The starting design is a 91-residue helical minibinder set against a Nudix hydrolase domain-containing protein from Katanobacteria. Everything said here about structures and binding comes from computed predictions, not from measurements.

The target sequence: MRRAVAGIVLFQNKVLIGKKVVKEGHFVSGGWHLPGGHIKENENDKDALIREFQEETQLKIRIIKKLCDSIVVETDTSLGWFICSTGTDKATPGDDLTQIDFVDKTEVATKCDSRVVRLWPPEVIDYLSR

The starting binder: QESEEEEIARKRAEYRRLEEEVVRVIHRIRRRRRNHEDAEAEKAELRRLAAEFKEFLRRHGRRIFKANREGQEEQVRKLFRAVRQVLAEDQ

Backbone model:
Amino acid sequence: MRRAVAGIVLFQNKVLIGKKVVKEGHFVSGGWHLPGGHIKENENDKDALIREFQEETQLKIRIIKKLCDSIVVETDTSLGWFICSTGTDKATPGDDLTQIDFVDKTEVATKCDSRVVRLWPPEVIDYLSR
Amino acid sequence: QESEEEEIARKRAEYRRLEEEVVRVIHRIRRRRRNHEDAEAEKAELRRLAAEFKEFLRRHGRRIFKANREGQEEQVRKLFRAVRQVLAEDQ
Repeated sequence: MRRAVAGIVLFQNKVLIGKKVVKEGHFVSGGWHLPGGHIKENENDKDALIREFQEETQLKIRIIKKLCDSIVVETDTSLGWFICSTGTDKATPGDDLTQIDFVDKTEVATKCDSRVVRLWPPEVIDYLSR
Repeated sequence: QESEEEEIARKRAEYRRLEEEVVRVIHRIRRRRRNHEDAEAEKAELRRLAAEFKEFLRRHGRRIFKANREGQEEQVRKLFRAVRQVLAEDQ
């Protein structure tokens, strides 16, 4: 099973979302999502998340807590979900993203790709709805 | 003394552990098949885990999935499809 991480990254009650590069044949490419990525060999989940956000957004993040794990059966992926913060909303899209936005917490699920959102665990939806 | 929120969180964690165990056993069976090894013990384990997981979902699924019920039910259907496929395959 592939291992991955995703982050709900907060700045002043807004959440970072990123628009993925369109990549033919890849599941749910080209839409808005909560950024993250695969964990590399010999890398723990927290370090993977910090690295992914540095690469994709040029932001330093602070991990607040792990929210839950989930499994995406379609892609055979185990996904760790984290609540994080950042000190600024001045982000620059990296290799895997074409756009970045900070949106109200309650708008995240409607702005993100519905194909991605239907895969989110209920813990993530509950957190974003508060 | 446990609040409803704490109970739901605990049941969601239990759901995740059961789901993960099912997936791990599926992977063990698939690995043994690729290596031309017998997997009957693992298939028996999977049948037991799948039955336990089904009963857990019958008892608790509606309550723990409420926030994203449709998406979670679709993932559960996909997982049980993989279970049936693995149990039906011959080596």

The binder spans two neighboring patches. One runs from target Asp69 to Asp76, mostly strand, with the hydrophobic Ile71 and Val73 among acidic residues. The other, from target Val117 to Asp126, is a pair of helical stretches joined by a loop.

Binder helix 1 reaches both: Arg12 and Arg16 form salt bridges with target Asp126 and Glu123, Glu19 and Val23 rest against target Ile71, and His27 hydrogen-bonds to target Asp76. In the loop before helix 3, binder Ala67 and Asn68 meet the second patch. Helix 3 then leads back to the first, from binder Glu70 and Glu74 at target Arg118 to binder Gln75 and Lys78 at target Val73. Every swap below is in the binder, and each trial starts from the best design so far.

With Glu19→Arg, the binder is predicted to hold the target far less tightly. The original glutamate, on helix 1, lies against target Ile71, presumably through the carbon stretch of its side chain. Arginine is longer and reverses the charge, and the variant has no reliable docked position, so there are no new contacts to inspect. The swap is dropped.

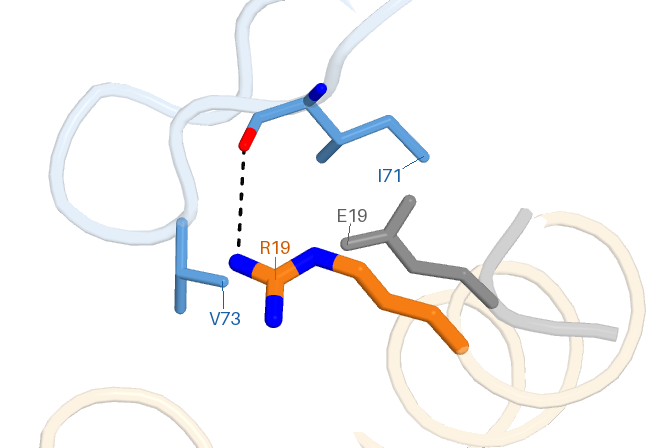
Glu19→Arg beside target Ile71 and Val73, with the old side chain in gray, the new one in orange and target residues in blue. In every panel, a dashed line is a polar contact in that particular model; the text counts only contacts that most of the models share.

As long as Lys78→Met is included, the binder is expected to fall far short of the best design so far. This helix 3 lysine does double duty, leaning on target Val73 while its tip pairs with target Glu74. Methionine offers a similar greasy stem without the charge, and the complex no longer settles into a convincing arrangement. The salt bridge probably matters, and the lysine stays.

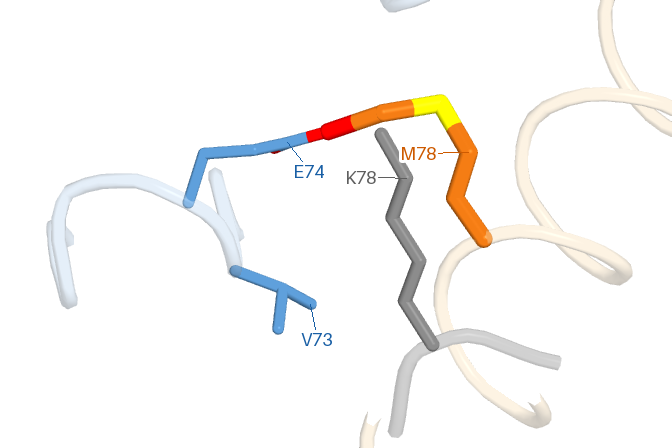
Lys78→Met near target Val73 and Glu74.

Under Arg12→Lys + Glu19→Arg + Ala67→Trp, predicted binding is much worse. Binder Arg12 normally sits along target Pro122 and Glu123 and pairs with Asp126, while the small Ala67 nestles against target Pro122 and Ile125. Tryptophan may crowd that spot, but no dependable docking emerges. Glu19→Arg was already damaging alone, so the result says little about its companions.

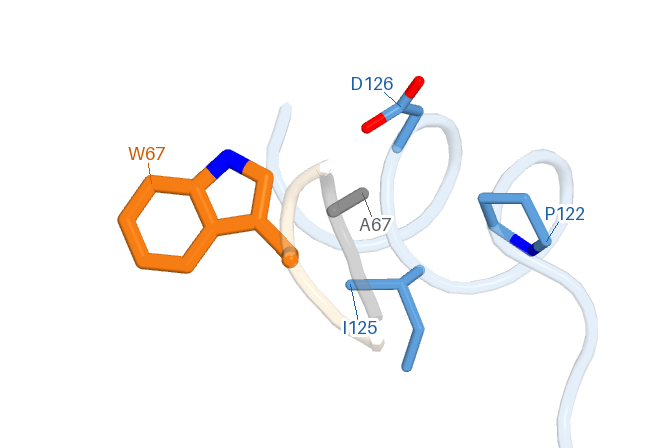
Ala67→Trp near target Pro122, Ile125 and Asp126, with the variant laid onto the earlier design's pose.

I'd call Gln75→Tyr a predicted loser for binding the target. The helix 3 glutamine hydrogen-bonds to the backbone of target Val73 and touches Leu119. Tyrosine bonds to the backbone of target Ile71 instead and lies against Val73.

Other contacts shift too. Binder Glu20 and Val23 pick up target Ile71 and Val73 respectively, His27 trades target Asp76 for the Val73 backbone, and Asn68 loses its bond to target Val117. The bulky ring seems to reseat the binder at a net cost.

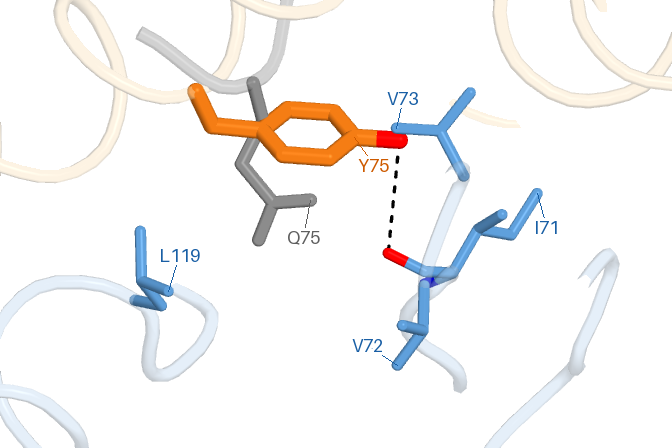
Gln75→Tyr among target Ile71, Val72, Val73 and Leu119.

With Glu19→Ala, the binder appears to bind less tightly in the prediction. Alanine only grazes target Ile71, and binder Val23 loses that residue as well. Binder Glu20 moves onto Ile71 and Arg16 onto target Asp69, evidently without making up the difference. A methyl group is probably too short to cover this hydrophobic spot, and Glu19 remains.

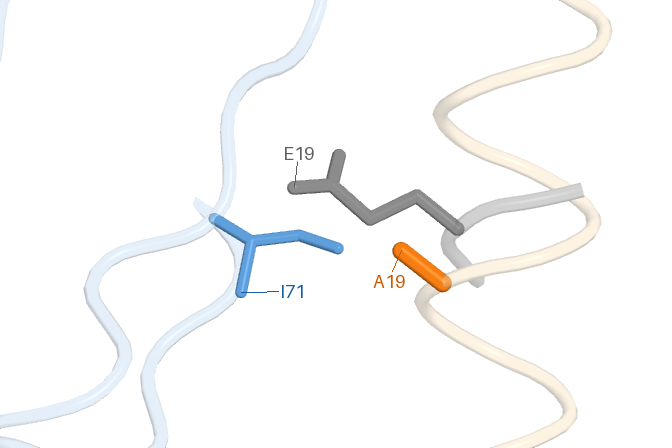
Glu19→Ala next to target Ile71.

A binder carrying Arg12→Lys + Gly71→Tyr + Glu74→Tyr is expected to trail the best design so far by a wide margin. On helix 3, binder Gly71 just brushes target Arg118, and binder Glu74 forms a salt bridge with it. The tyrosines add a lot of bulk there and remove that charge pair, while the lysine alters the contact at target Asp126. No trustworthy complex forms, and the blame cannot be divided.

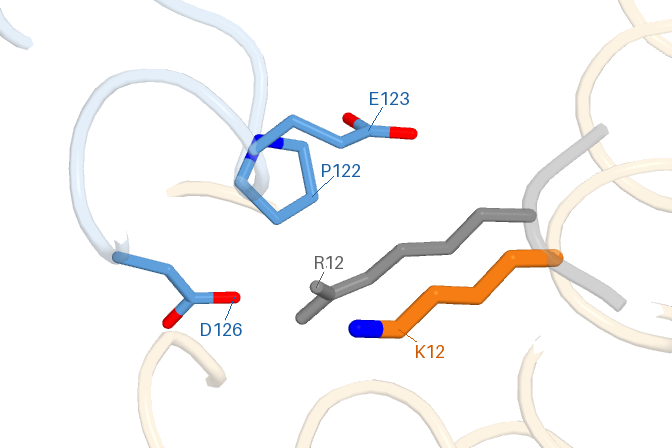
Arg12→Lys beside target Pro122, Glu123 and Asp126.

Under Glu19→Asp, computed binding is far worse. Aspartate keeps the charge and still touches target Ile71. Binder Arg16 and His27 even gain contact with target Asp69 and Asp76 respectively, although Asn68 loses its bond to the backbone of target Val117.

These changes hardly explain so large a drop. Perhaps the shorter side chain holds its charge too close to the isoleucine, and aspartate also suits a helix less well. Glutamate stays, having outdone arginine, alanine and aspartate.

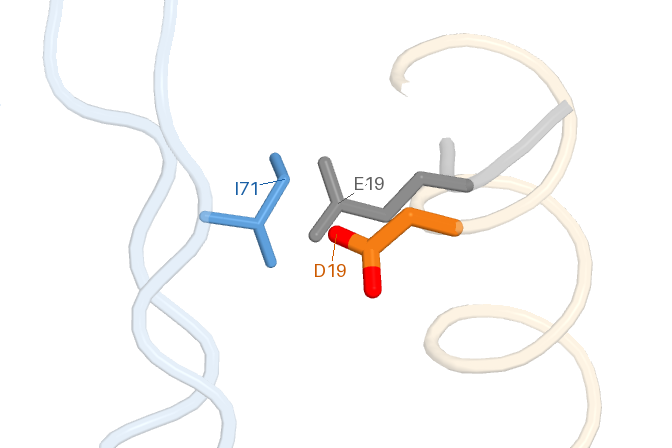
Glu19→Asp against target Ile71.

I'd call Arg12→Ser a heavy loser for predicted binding. Arginine stretches from helix 1 past target Pro122 and Glu123 to its salt bridge with Asp126. Serine has neither the reach nor the charge for this acidic patch, which plausibly explains why the binder finds no well-defined place on the target.

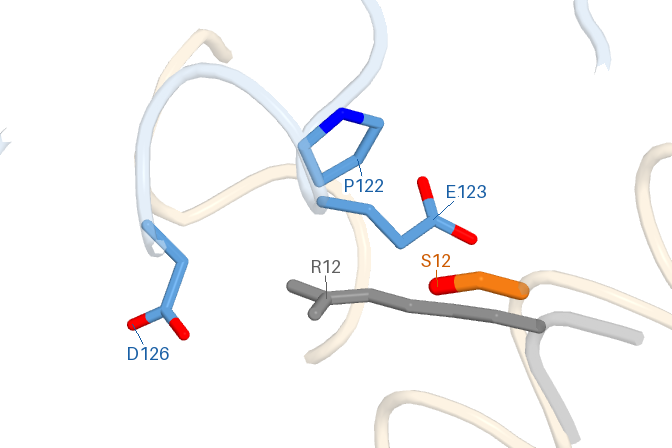
Arg12→Ser near target Pro122, Glu123 and Asp126.

With His27→Ile + Glu74→Gln + Gln75→Trp, the modelled grip on the target is far weaker. Isoleucine cannot make the histidine's hydrogen bond to target Asp76, glutamine cannot form a salt bridge with target Arg118, and tryptophan puts a large ring where Gln75 met the target backbone. Any of these could hurt, and with the docking uncertain, none can be singled out.

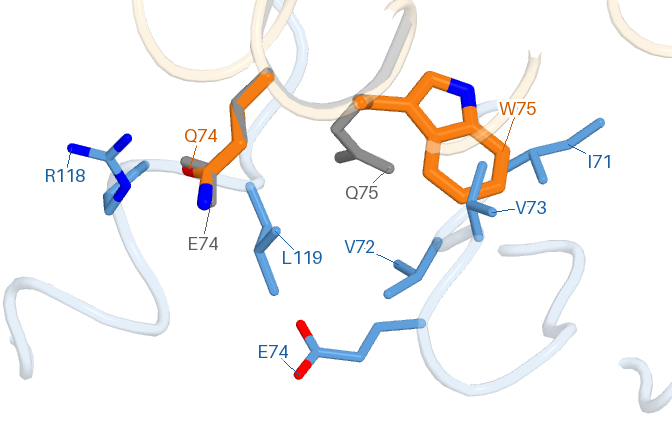
Gln75→Trp and Glu74→Gln near target Ile71, Val73, Arg118 and Leu119, with the variant laid onto the earlier design's pose.

As long as Arg16→His + His27→Leu + Ala67→Gly is included, the binder is predicted to underperform the best design so far by a long way. His16 keeps the bond to the backbone of target Asp69, but leaves Ser70 and has only a hydrogen bond to Glu123 in place of the salt bridge. Leu27 touches target Asp76 without bonding to it and gives up Met1, while Gly67 scarcely reaches target Ile125.

Binder Val23 also loses target Ile71, and Asn68 its bond to the Arg118 backbone. The loosening is widespread and cannot be pinned on one swap.

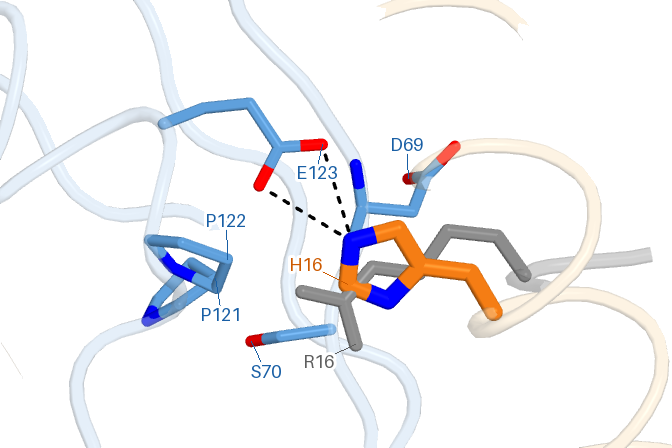
Arg16→His beside target Asp69, Ser70 and Glu123.

Under Phe65→Met, predicted binding is better. This helix 2 position is at the fringe of the interface, where both side chains only skim target Pro122, so the contacts don't explain the gain. Flexible methionine may let the neighboring loop settle more comfortably, but that is a guess. The swap is carried forward in the new best design so far.

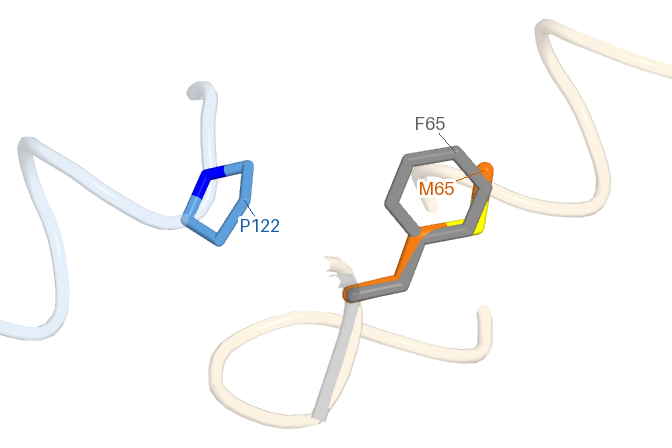
Phe65→Met near target Pro122.

I'd call Arg16→Ile + Ile64→Gln + Glu70→Lys a major loser for binding, as modelled. Ile16 cannot reproduce the arginine's bonds to target Asp69 and Glu123. Gln64 puts a polar group on helix 2 at the edge of target Pro122, and Lys70 places a positive charge where glutamate paired with target Arg118. Repulsion there is a reasonable suspect, but the variant has no clear binding position and the swaps aren't separated.

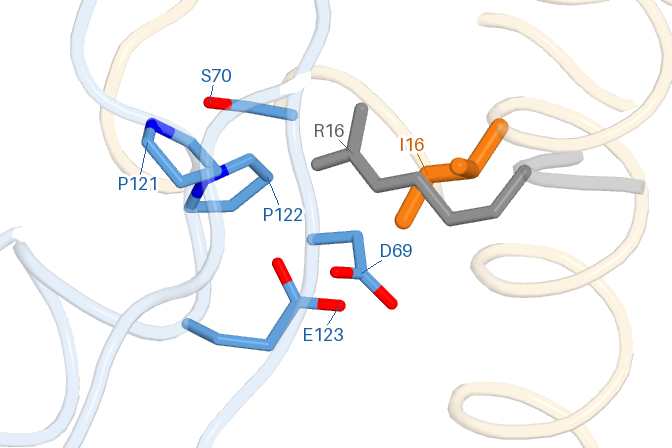
Arg16→Ile near target Asp69, Ser70 and Glu123.

With Glu20→Met, the binder is predicted to bind about as tightly as before. The helix 1 glutamate makes only glancing contact with target Ile71, whereas methionine lies against both Ile71 and Met1. That looks like a good hydrophobic match, yet extra contact need not bring extra affinity. Glu20 is retained.

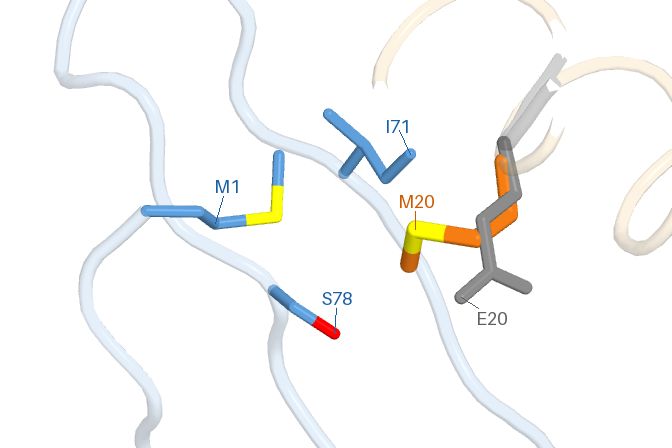
Glu20→Met among target Met1, Ile71 and Ser78.

As long as Ala82→Lys is included, the binder is expected to outbind the best design so far. Alanine, well along helix 3, has no lasting contact with the target. Lysine is long enough to hydrogen-bond to the backbone of target Val73, and its positive charge should suit this acidic neighborhood. The gain comes even though binder Glu20 now sits near the like-charged target Asp69. Lys82 joins Met65.

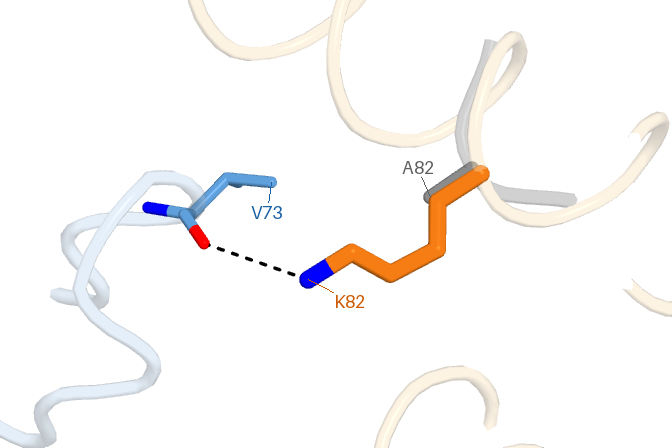
Ala82→Lys beside target Val73.

Under Asn68→Asp, modelled binding is much worse. The loop asparagine hydrogen-bonds to the backbone of target Val117 and Trp120 and rests against Ile125. Aspartate keeps no steady contact, and binder Ala67 comes away from target Pro122 and Ile125. A new salt bridge from binder Lys66 to target Asp126 doesn't compensate.

The likely reason is that asparagine's amide can donate hydrogen bonds to backbone carbonyls, while aspartate, nearly identical in shape, can only accept them. Asn68 stays.

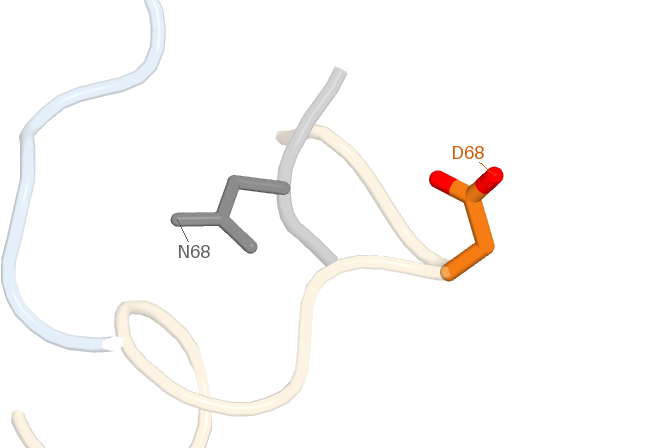
Asn68→Asp, with the old binder laid onto the new pose and no target residues drawn.

I'd call Glu4→Pro + Ala67→Gly + Glu73→Arg neutral for predicted binding. Binder positions 4 and 73, on helices 1 and 3, stay clear of the target before and after. Gly67 gives up target Pro122 and only grazes Ile125, which binder Asn68 also stops leaning on. Unless the other swaps hide a cost, the alanine's methyl is dispensable. Nothing is carried forward.

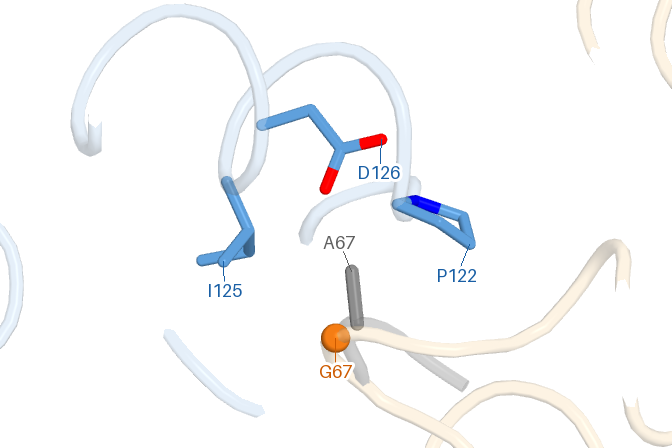
Ala67→Gly near target Pro122, Ile125 and Asp126.

With Arg12→Lys, the binder appears to bind far less tightly in the model. Lysine preserves the salt bridge to target Asp126 and the contact with Glu123, but loses Pro122, and binder Arg16 slips off target Ser70. Charge alone seems insufficient: arginine's longer reach and broad, flat tip probably help it cover the proline as well. This swap may also have contributed to the poor predictions for the earlier combinations containing it.

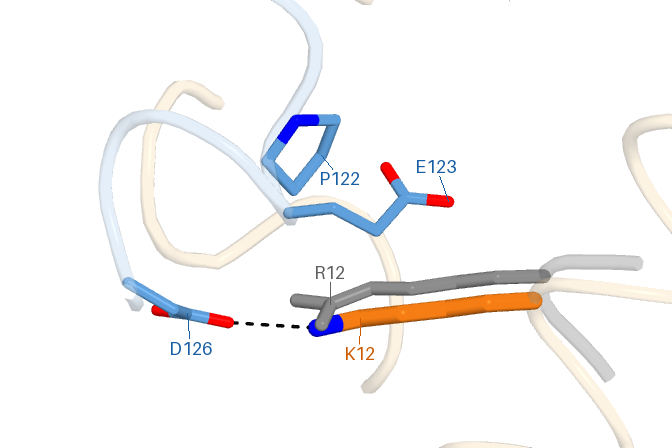
Arg12→Lys against target Pro122, Glu123 and Asp126.

A binder carrying Arg16→Phe + Glu45→Arg + Glu74→Asp is predicted to outbind the best design so far. Phe16 gives up the salt bridge to target Glu123 and the backbone bond to Asp69, and instead lies along target Asp69, Ser70 and Ile71. Binder Asp74 keeps the salt bridge to target Arg118 while no longer crowding the like-charged target Glu74. Arg45, on helix 2, stays away from the interface.

Elsewhere, binder Gln75 and Leu79 close onto target Val73, Val23 reaches target Asp76, and Glu20 moves away from target Asp69. Snugger packing and less repulsion are plausible causes, but the credit belongs to the set, and all three swaps are kept.

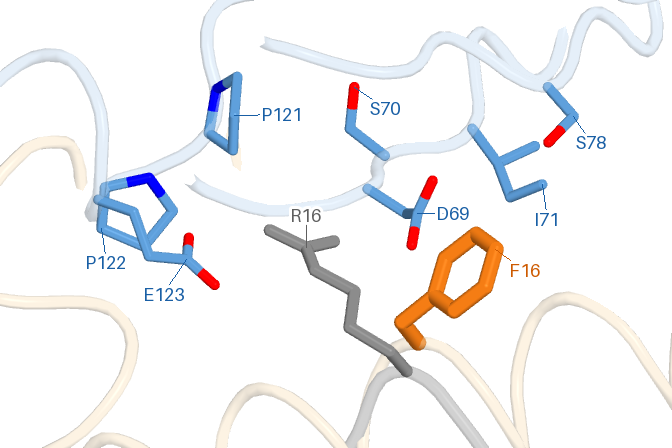
Arg16→Phe near target Asp69, Ser70, Ile71 and Glu123.

That makes the overall best design Arg16→Phe + Glu45→Arg + Phe65→Met + Glu74→Asp + Ala82→Lys. It is predicted to bind far better than the start, and its interface is modelled with confidence.

The final sequence: QESEEEEIARKRAEYFRLEEEVVRVIHRIRRRRRNHEDAEAEKARLRRLAAEFKEFLRRHGRRIMKANREGQEDQVRKLFRKVRQVLAEDQ

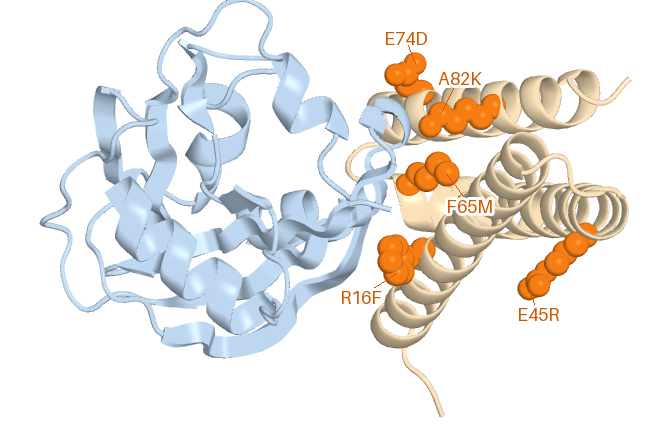
The whole final complex, with the target in pale blue, the binder in pale orange and the side chains that differ from the start as orange spheres.

So what does this target want? Around target Val117 to Asp126, the predictions favor arginine at binder position 12, covering Pro122 and pairing with Asp126, and asparagine at 68, bonding to the backbone. The best design also has Gln72 bonded to the backbone of target Trp120, a small residue at 67, methionine at 65, and acids at 70 and 74 facing target Arg118.

Around target Asp69 to Asp76, the predictions favor glutamate at binder position 19 against Ile71, glutamine at 75 on the Val73 backbone, and lysines at 78 and 82. In the final model, those lysines lie against target Val73 and pair with target Glu74 and Asp76 respectively. Binder His27 keeps its bond to Asp76, and phenylalanine at 16 fits along the strand, though it was only tried in combination.

The predictions argue against removing the charge at 78, adding an acid at 68 or putting a bulky ring at 75. They also warn against assuming that similar residues are interchangeable: lysine at 12 and aspartate at 19 both keep the original charge, and both are predicted to bind far worse.